The target is a segment of 1-deoxy-D-xylulose-5-phosphate reductoisomerase from the Bacillus subtilis group: MKNICLLGATGSIGEQTLDVLRTHQDQFQLVSMSFGRNIDKAVPMIEAFQPKFVSVGDLDTYHKLKQMPFSFECQIGLGEEGLIEAAVMEEVDIVVNALLGSVGLIPTVKA

The starting binder is a 121-residue nanobody: QVQLQESGGGLVQAGGSLRLSCTYSGQTSSIYLMGWFRQAPGKERETVATIFFRDGRPQYADAVKGRFTISRDNAKDTVYLEMNSLKPEDTAVYYCASDSPRYRTPSGYNWGQGTQVTVSS

Here is the predicted structure of the unmutated complex.
């Protein structure tokens, strides 16, 4: 089982990554993710994959997500600090960077 | 648990200044964000300013940018909101809040009792 951090989950690369994870749930587990402002796309993803940590891009989105009634425990981060925190979680094995501006970067395996 | 106590509210003329203080205590090692929210009569509570607890980087609502400054004094365990160029629209109860624990909760934050700010024209 490989633990995945997905940065930029609501973009096209992020969605494709989640499709791969959905198909290979016996091999990969989403443990952290990030998105910008698209909470309408993000909430179904969060419900389906139940990550332990979610980082959001702006303050208003942070407040909205913090109050949502999910049935599982999920910590929330904000902005650049949240992205870093999602990526450096101790249990993360692979970081998939699907963010604009960094699109095409090879995912980093953390020891 | 984190305990929060606000002070510094009061009555001020439009164009004036106030400094709000929020003293925090308890299990503060888990705090991620602290900040100020406000609620005018008959309106929903809204964000004013927040600060990352670790490094002090601030974020501001558009309505207060350039007029309000949030800061933290580690030695006094206090977060400040310096409010300048106050307008009657800034009249509200101002609440200090901390994001500890960082889990989702019905309240969203740990809240102080609030302090009234009234700006007369």
């Amino acid at each position: 089982m490989k633990n995945i951090c997905l940065l930029g989950a609501t973009g096209s690369i992020g969605e494709q990554t989640l499709d791969v994870l959905r198909t290979h749930q016996d091999q990969f587990q989403l443990v952290s993710m990030s998105f910008g402002r698209n909470i309408d796309k993000a909430v179904p993803m969060i419900e389906a994959f139940q990550p332990k940590f979610v980082s959001v891009g702006d303050l208003d989105t942070y407040h909205k997500l913090k109050q949502m009634p999910f049935s599982f425990e999920c910590q929330i981060g904000l902005g650049e600090e949240g992205l870093i925190e999602a990526a450096v979680m101790e249990e993360v094995d692979i970081v998939v960077n699907a963010l604009l501006g960094s699109v095409g970067l090879i995912p980093t395996v953390k020891a | 648990q984190v305990q929060l106590q606000e002070s510094g509210g009061g009555l001020v003329q439009a164009g004036g200044s106030l400094r709000l203080s929020c003293t925090y205590s308890g299990q503060t090692s888990s705090i991620y964000l602290m900040g100020w929210f406000r609620q005018a009569p008959g309106k929903e509570r809204e964000t004013v300013a927040t600060i990352f607890f670790r490094d002090g980087r601030p974020q501001y609502a558009d309505a207060v940018k350039g007029r309000f400054t949030i800061s933290r004094d580690n030695a006094k365990d206090t977060v400040y909101l310096e409010m300048n160029s106050l307008k009657p629209e800034d009249t509200a109860v101002y609440y200090c809040a901390s994001d500890s624990p960082r889990y989702r909760t019905p309240s969203g934050y740990n809240w102080g009792q609030g302090t009234q700010v009234t700006v007369s024209s």

The site spans a target helix bearing Leu59, Tyr62, His63 and Lys66, a loop around Phe70, and a strand through Ile76 and Leu78, followed by the acidic Glu81. The nanobody lays CDR3 across helix, loop and strand, with its framework against the helix and CDR1 and CDR2 near target Leu78. Numbering is sequential along each chain, not by an antibody scheme. All structures and binding changes here are computed rather than measured.

The first design combines F52G and D99Q, and is expected to bind less avidly than the starting nanobody, our initial baseline. Binder Phe52 rests on target Leu78 and Glu81, while binder Asp99 hydrogen-bonds to target Tyr62 and lies against Lys66. Glycine removes the ring, and glutamine removes a negative charge beside a lysine. Either could hurt, but the variant cannot be placed reliably, so its contacts are unknown.

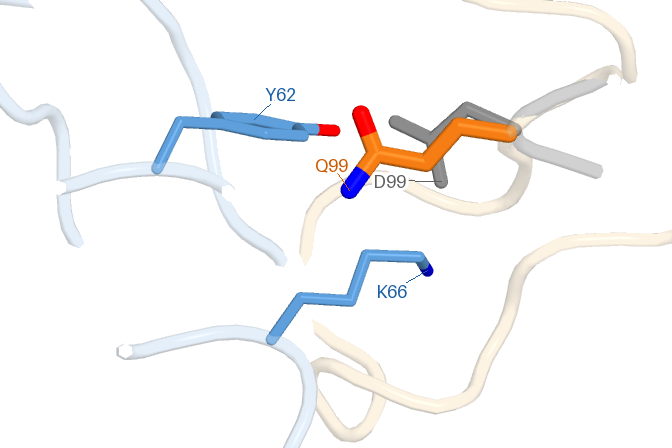
D99Q, laid onto the baseline's pose, with the old side chain gray, the new one orange, and target Tyr62 and Lys66 blue. Each close-up shows one of several predicted models, with close polar atoms joined by dashes; the text goes by what most predictions agree on, which may be fewer bonds.

According to the prediction, the Y32F and R57Y variant binds worse than the baseline. Binder Tyr32 hydrogen-bonds to the backbone of target Leu78, and binder Arg57 forms a salt bridge with target Glu81. Phenylalanine lacks the hydroxyl and tyrosine the charge, so lost polar contacts are a plausible cause, though the new pose is too uncertain to confirm it.

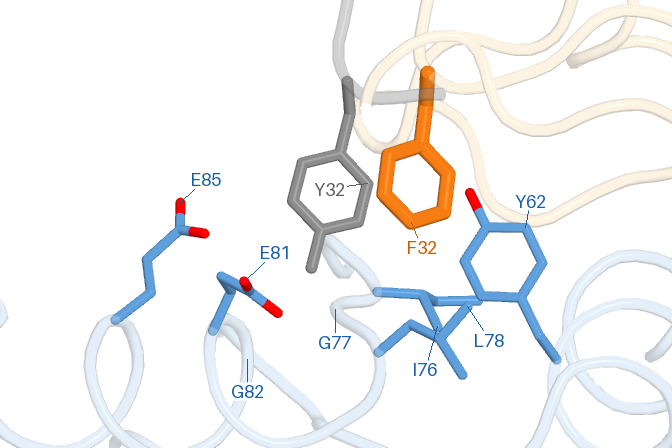
Y32F beside target Tyr62, Gly77, Leu78 and Glu81.

The model says D99F with R104M weakens the interface. Binder Arg104 lies along target Lys66, Phe70 and Ile76 and hydrogen-bonds to the target backbone at Met68 and Phe72. Methionine cannot donate those bonds, and phenylalanine at 99 puts a bulky ring where a small acid was. With no trustworthy pose, the two effects cannot be separated.

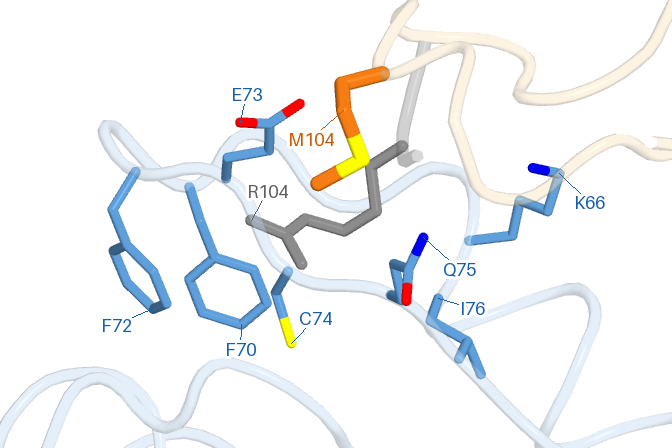
R104M, laid onto the baseline's pose, near target Lys66, Phe70, Phe72 and Ile76.

If R57K and D99E are applied, predicted binding goes down. Both preserve charge but alter reach, toward target Glu81 and toward target Tyr62 and Lys66, respectively. This suggests that charge alone is not enough at one or both positions, although again no dependable pose emerges.

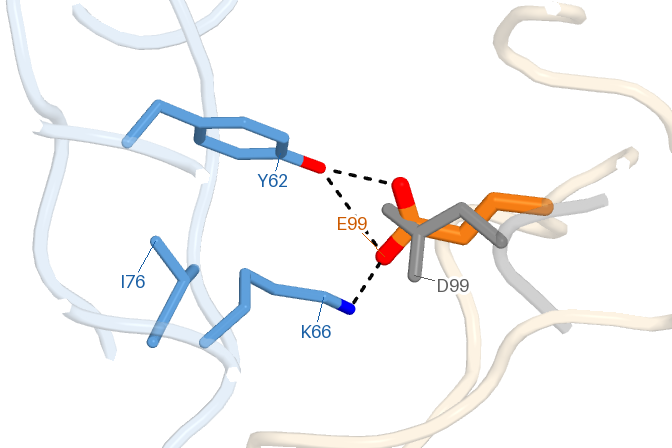
D99E with target Tyr62, Lys66 and Ile76.

Relative to the baseline, R104I with G108S makes the modelled interaction far stronger. Binder Ile104 gives up arginine's side-chain hydrogen bonds and settles among target Leu65, Lys66, Met68, Phe70, Cys74 and Ile76, pairing its backbone with that of Cys74. This largely hydrophobic pocket probably suits a branched hydrocarbon better than a charged group. Binder Ser108 both packs against and hydrogen-bonds to target Lys66, where glycine offered only a backbone bond, and binder Pro106 now meets target Pro69. The substitutions share the credit and together form the new baseline.

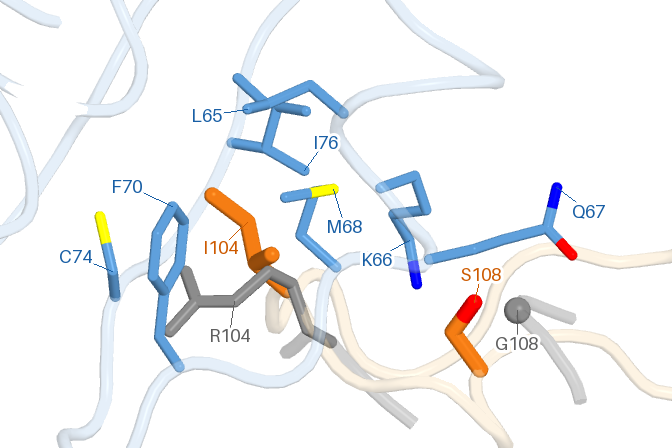
R104I and G108S among target Leu65, Lys66, Met68, Phe70, Cys74 and Ile76.

The binder with T105N and Y109F is expected to bind far less avidly than this baseline. Binder Thr105 makes a backbone-to-backbone hydrogen bond with target Lys66, which Asn105 only grazes. Binder Tyr109 hydrogen-bonds to target His63; phenylalanine stays against target His63 and Lys66 but loses that bond and the contact with Gln67. Binder Pro106 also leaves target Pro69, suggesting that this whole stretch of CDR3 loosens.

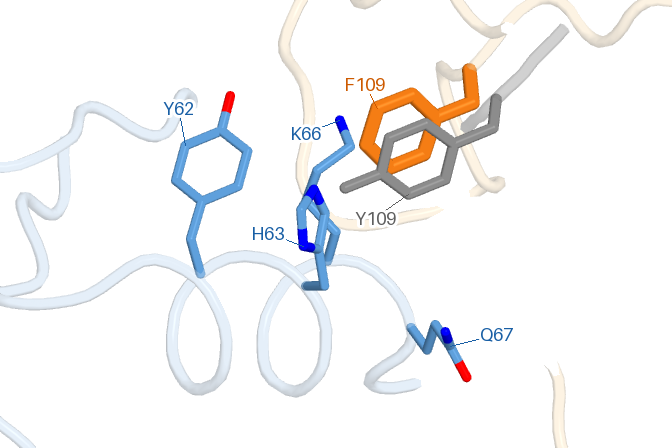
Y109F against target Tyr62, His63, Lys66 and Gln67.

The R57K and P101S variant is predicted to bind better than the baseline. Binder Pro101 hardly reaches target Lys66, whereas Ser101 hydrogen-bonds to it through the backbone, perhaps because the loop is freed from proline's ring. Binder Ser108 also gains a bond to that lysine's backbone. These gains apparently outweigh the losses: binder Lys57 drops the salt bridge to target Glu81 and merely brushes Glu80, and binder Asp99 lets go of target Tyr62 and Lys66. Neither substitution is isolated, and both are carried forward.

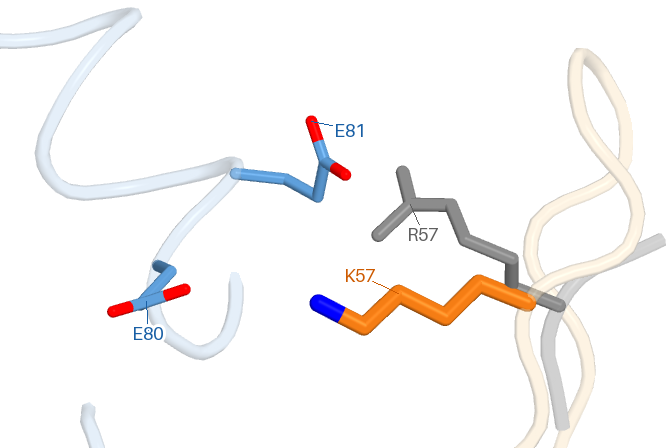
R57K near target Glu80 and Glu81.

In the model, F52L with S101G greatly weakens the interface. The ring of binder Phe52 covers target Leu78 and Glu81, but leucine finds no lasting contact, so being hydrophobic seems insufficient here. Binder Gly101 loses the backbone bond to target Lys66 and only skims Gln75, possibly because glycine leaves the loop too flexible. Binder Asp99 re-engages target Tyr62 and Lys66 without rescuing the design.

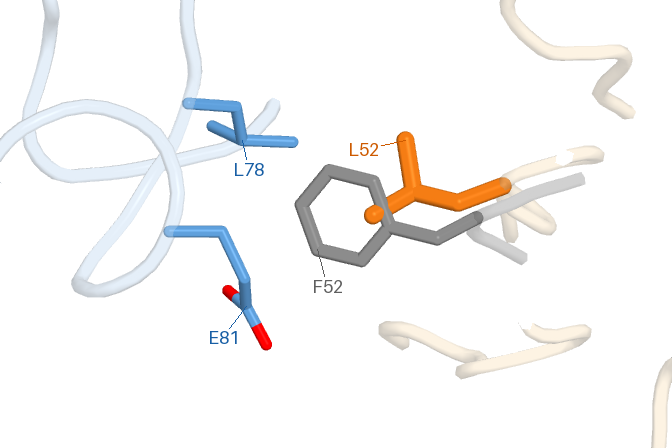
F52L beside target Leu78 and Glu81.

With Y103F and P106E applied, computed binding falls sharply. Binder Phe103 lies on target Glu73 and Gln75 just as tyrosine does. The visible damage is at binder position 106, where proline sits against target Met68 and Pro69 and glutamate abandons both, while binder Ile104 loses its hold on target Lys66 and Met68. A flexible, charged side chain at a nonpolar patch is the likelier culprit, though the pair does not prove it.

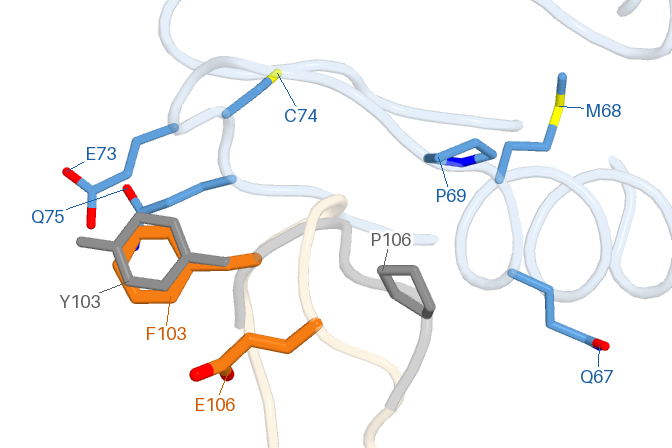
Y103F and P106E with target Met68, Pro69, Glu73 and Gln75.

Q59L alone makes the predicted interaction neither appreciably stronger nor weaker. The binder's Gln59 touches the target's Leu59 and Leu78, and the substituted leucine keeps only Leu78. Meanwhile binder Thr47 gains hydrogen bonds to target Asp60. Added hydrophobicity appears to buy nothing here, and the baseline keeps glutamine.

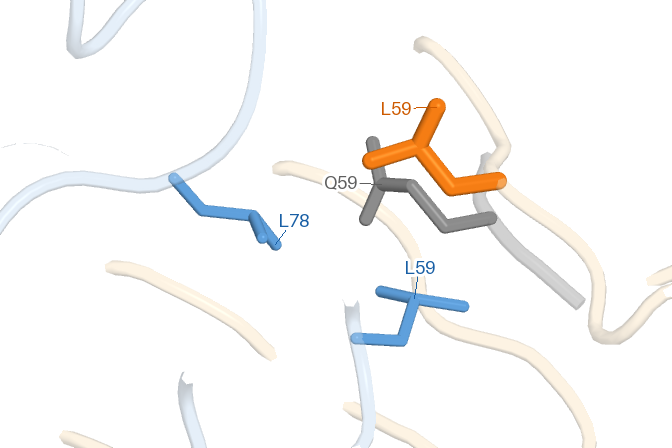
Binder substitution Q59L next to target Leu59 and Leu78.

The binder with R102K should, by prediction, bind more avidly than the baseline. Binder Lys102 retains the packing against target Gln75 and the backbone pairing with Ile76, but gives up arginine's additional bond to that backbone and its salt bridge with target Glu85. CDR1 trades strand contacts for helix contacts: binder Tyr32 and Leu33 both reach target Lys66, and Leu33 also meets target His63. The local losses do not explain the gain, so this repacking may be responsible. Lys102 joins the baseline.

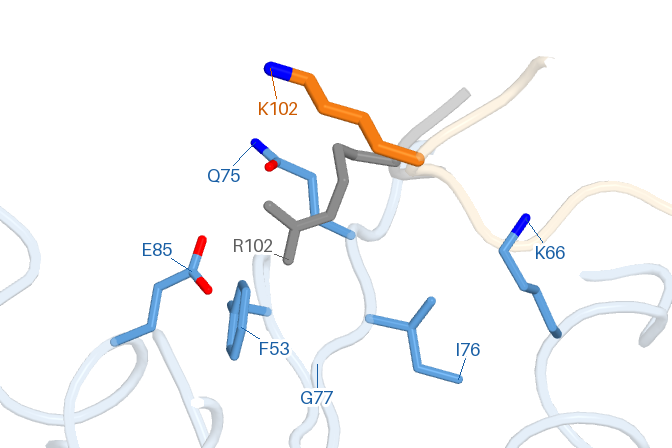
R102K with target Lys66, Gln75, Ile76 and Glu85.

According to the prediction, the T105N and S107D variant binds about as well as the baseline. Binder Asn105 this time preserves the backbone bond to target Lys66. Binder Ser107 scarcely touches target Gln67, so little is lost when aspartate finds no partner. The tolerance of asparagine hints that Y109F drove the loss in its earlier pairing with T105N, although the background differs. Neither substitution is kept.

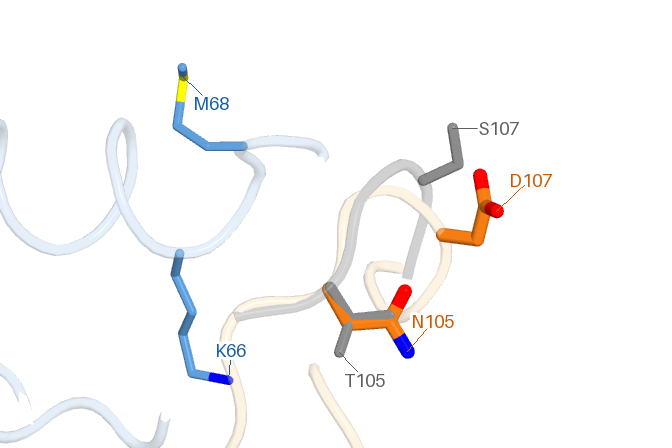
T105N and S107D near target Lys66 and Met68.

The model says T50E with S101T weakens the interface. Binder Glu50 keeps threonine's hydrogen bond to target His63 but packs against target Leu59 instead, and binder Thr101 keeps the backbone bond to target Lys66. CDR1 loses its recently gained helix contacts, with binder Tyr32 returning to target Gly77 and Leu78. That reversal fits the idea that CDR1 does better against the helix, but either substitution could cause it.

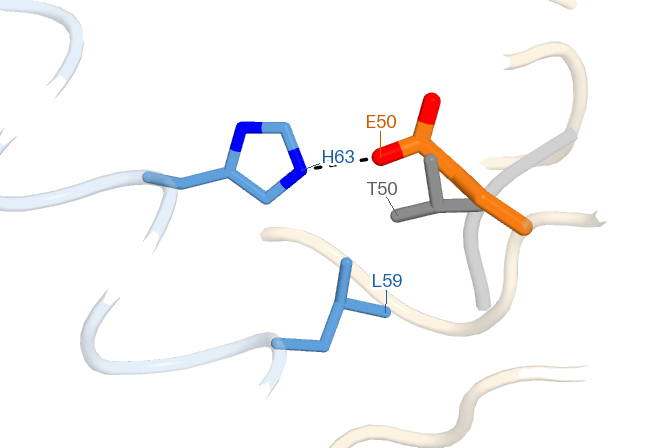
T50E beside target Leu59 and His63.

If D99N and P106S are applied, predicted binding drops steeply. Binder Asp99 forms a salt bridge with target Lys66 in the baseline, whereas neutral asparagine only rests against it. Binder Ser106 holds target Pro69 but loses Met68, and CDR1 sheds contacts with target Tyr62 and Lys66. The missing charge and the missing proline ring may both contribute.

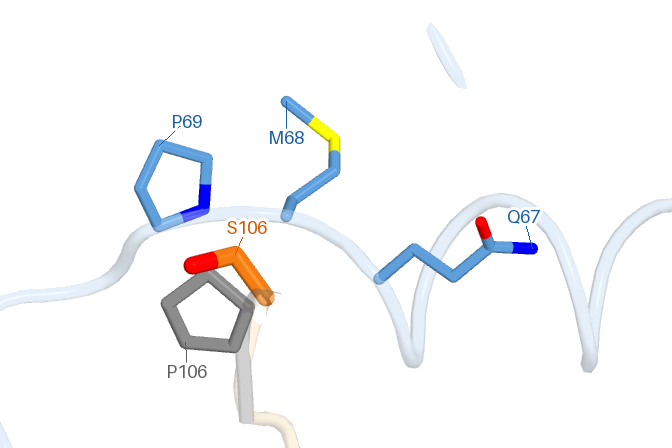
P106S with target Gln67, Met68 and Pro69.

Relative to the baseline, I104N makes the computed interaction weaker. Binder Asn104 keeps the backbone pairing with target Cys74 and adds a hydrogen bond to the backbone of target Met68, yet no longer packs against Leu65, Met68 or Cys74. As a single substitution, it shows that isoleucine itself matters to the prediction, probably because nonpolar packing in this pocket is worth more than an extra polar bond.

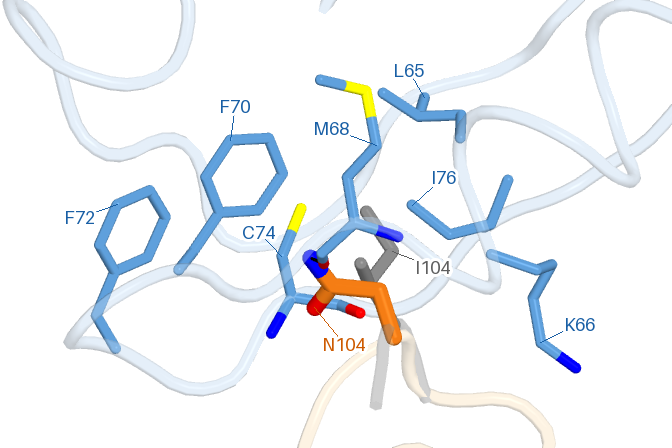
I104N among target Leu65, Met68, Phe70, Cys74 and Ile76.

The binder with Y103D and I104V is expected to bind far less avidly than the baseline. Aspartate replaces the ring lying on target Glu73 and Gln75 with a charge that the glutamate could repel, while valine offers one carbon less to the target pocket. No reliable pose is found, so both explanations rest on chemistry alone.

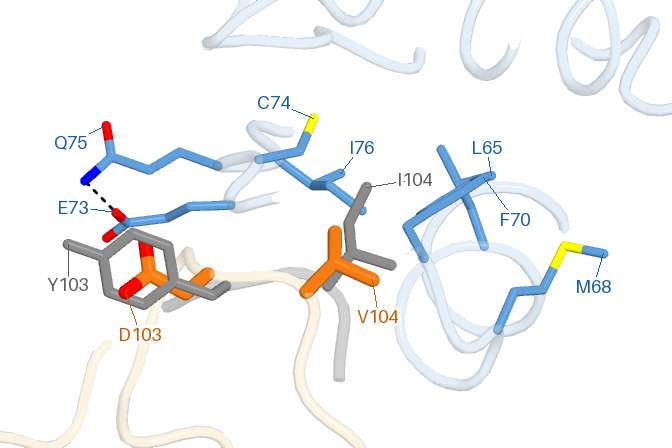
Y103D and I104V with target Leu65, Phe70, Glu73, Gln75 and Ile76.

The best design overall carries R57K, P101S, R102K, I104 in place of Arg104, and G108S. It has a confidently modelled interface and is predicted to bind far better than the start: QVQLQESGGGLVQAGGSLRLSCTYSGQTSSIYLMGWFRQAPGKERETVATIFFRDGKPQYADAVKGRFTISRDNAKDTVYLEMNSLKPEDTAVYYCASDSSKYITPSSYNWGQGTQVTVSS

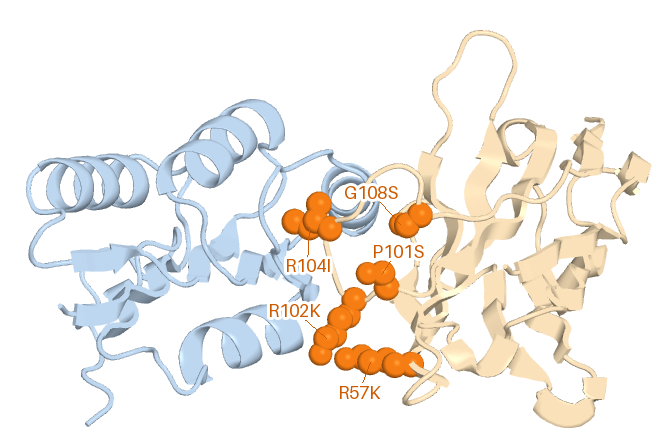
The whole final complex, with the target pale blue, the binder pale orange, and side chains that differ from the start as orange spheres.

The predictions favor a binder whose CDR3 fills the pocket lined by target Leu65, Met68, Phe70, Cys74 and Ile76, with isoleucine at 104 the best residue tried. Around it they favor lysine over arginine at 102, an aromatic ring at 103, proline at 106, and backbone pairing with target Lys66, Cys74 and Ile76. Target Lys66 is the other focus, held by the charge of binder Asp99, the backbone of Ser101 and packing from CDR1. Binder Tyr109 and Thr50 supply hydrogen bonds to target His63, binder Phe52 covers target Tyr62 and Leu78, and binder Lys57 ends up salt-bridged to target Glu81. Binder Ser108 accompanies the large predicted gain but has no clear contact in the final complex, while binder positions 59, 105 and 107 appear to tolerate some change.

The clearest thing to avoid is a polar side chain at binder position 104. The predictions also disfavor replacing binder Asp99 or Pro106, removing the rings at 52 or 103, and dropping the hydroxyl at 109, though each of those lessons comes from paired substitutions and is less certain.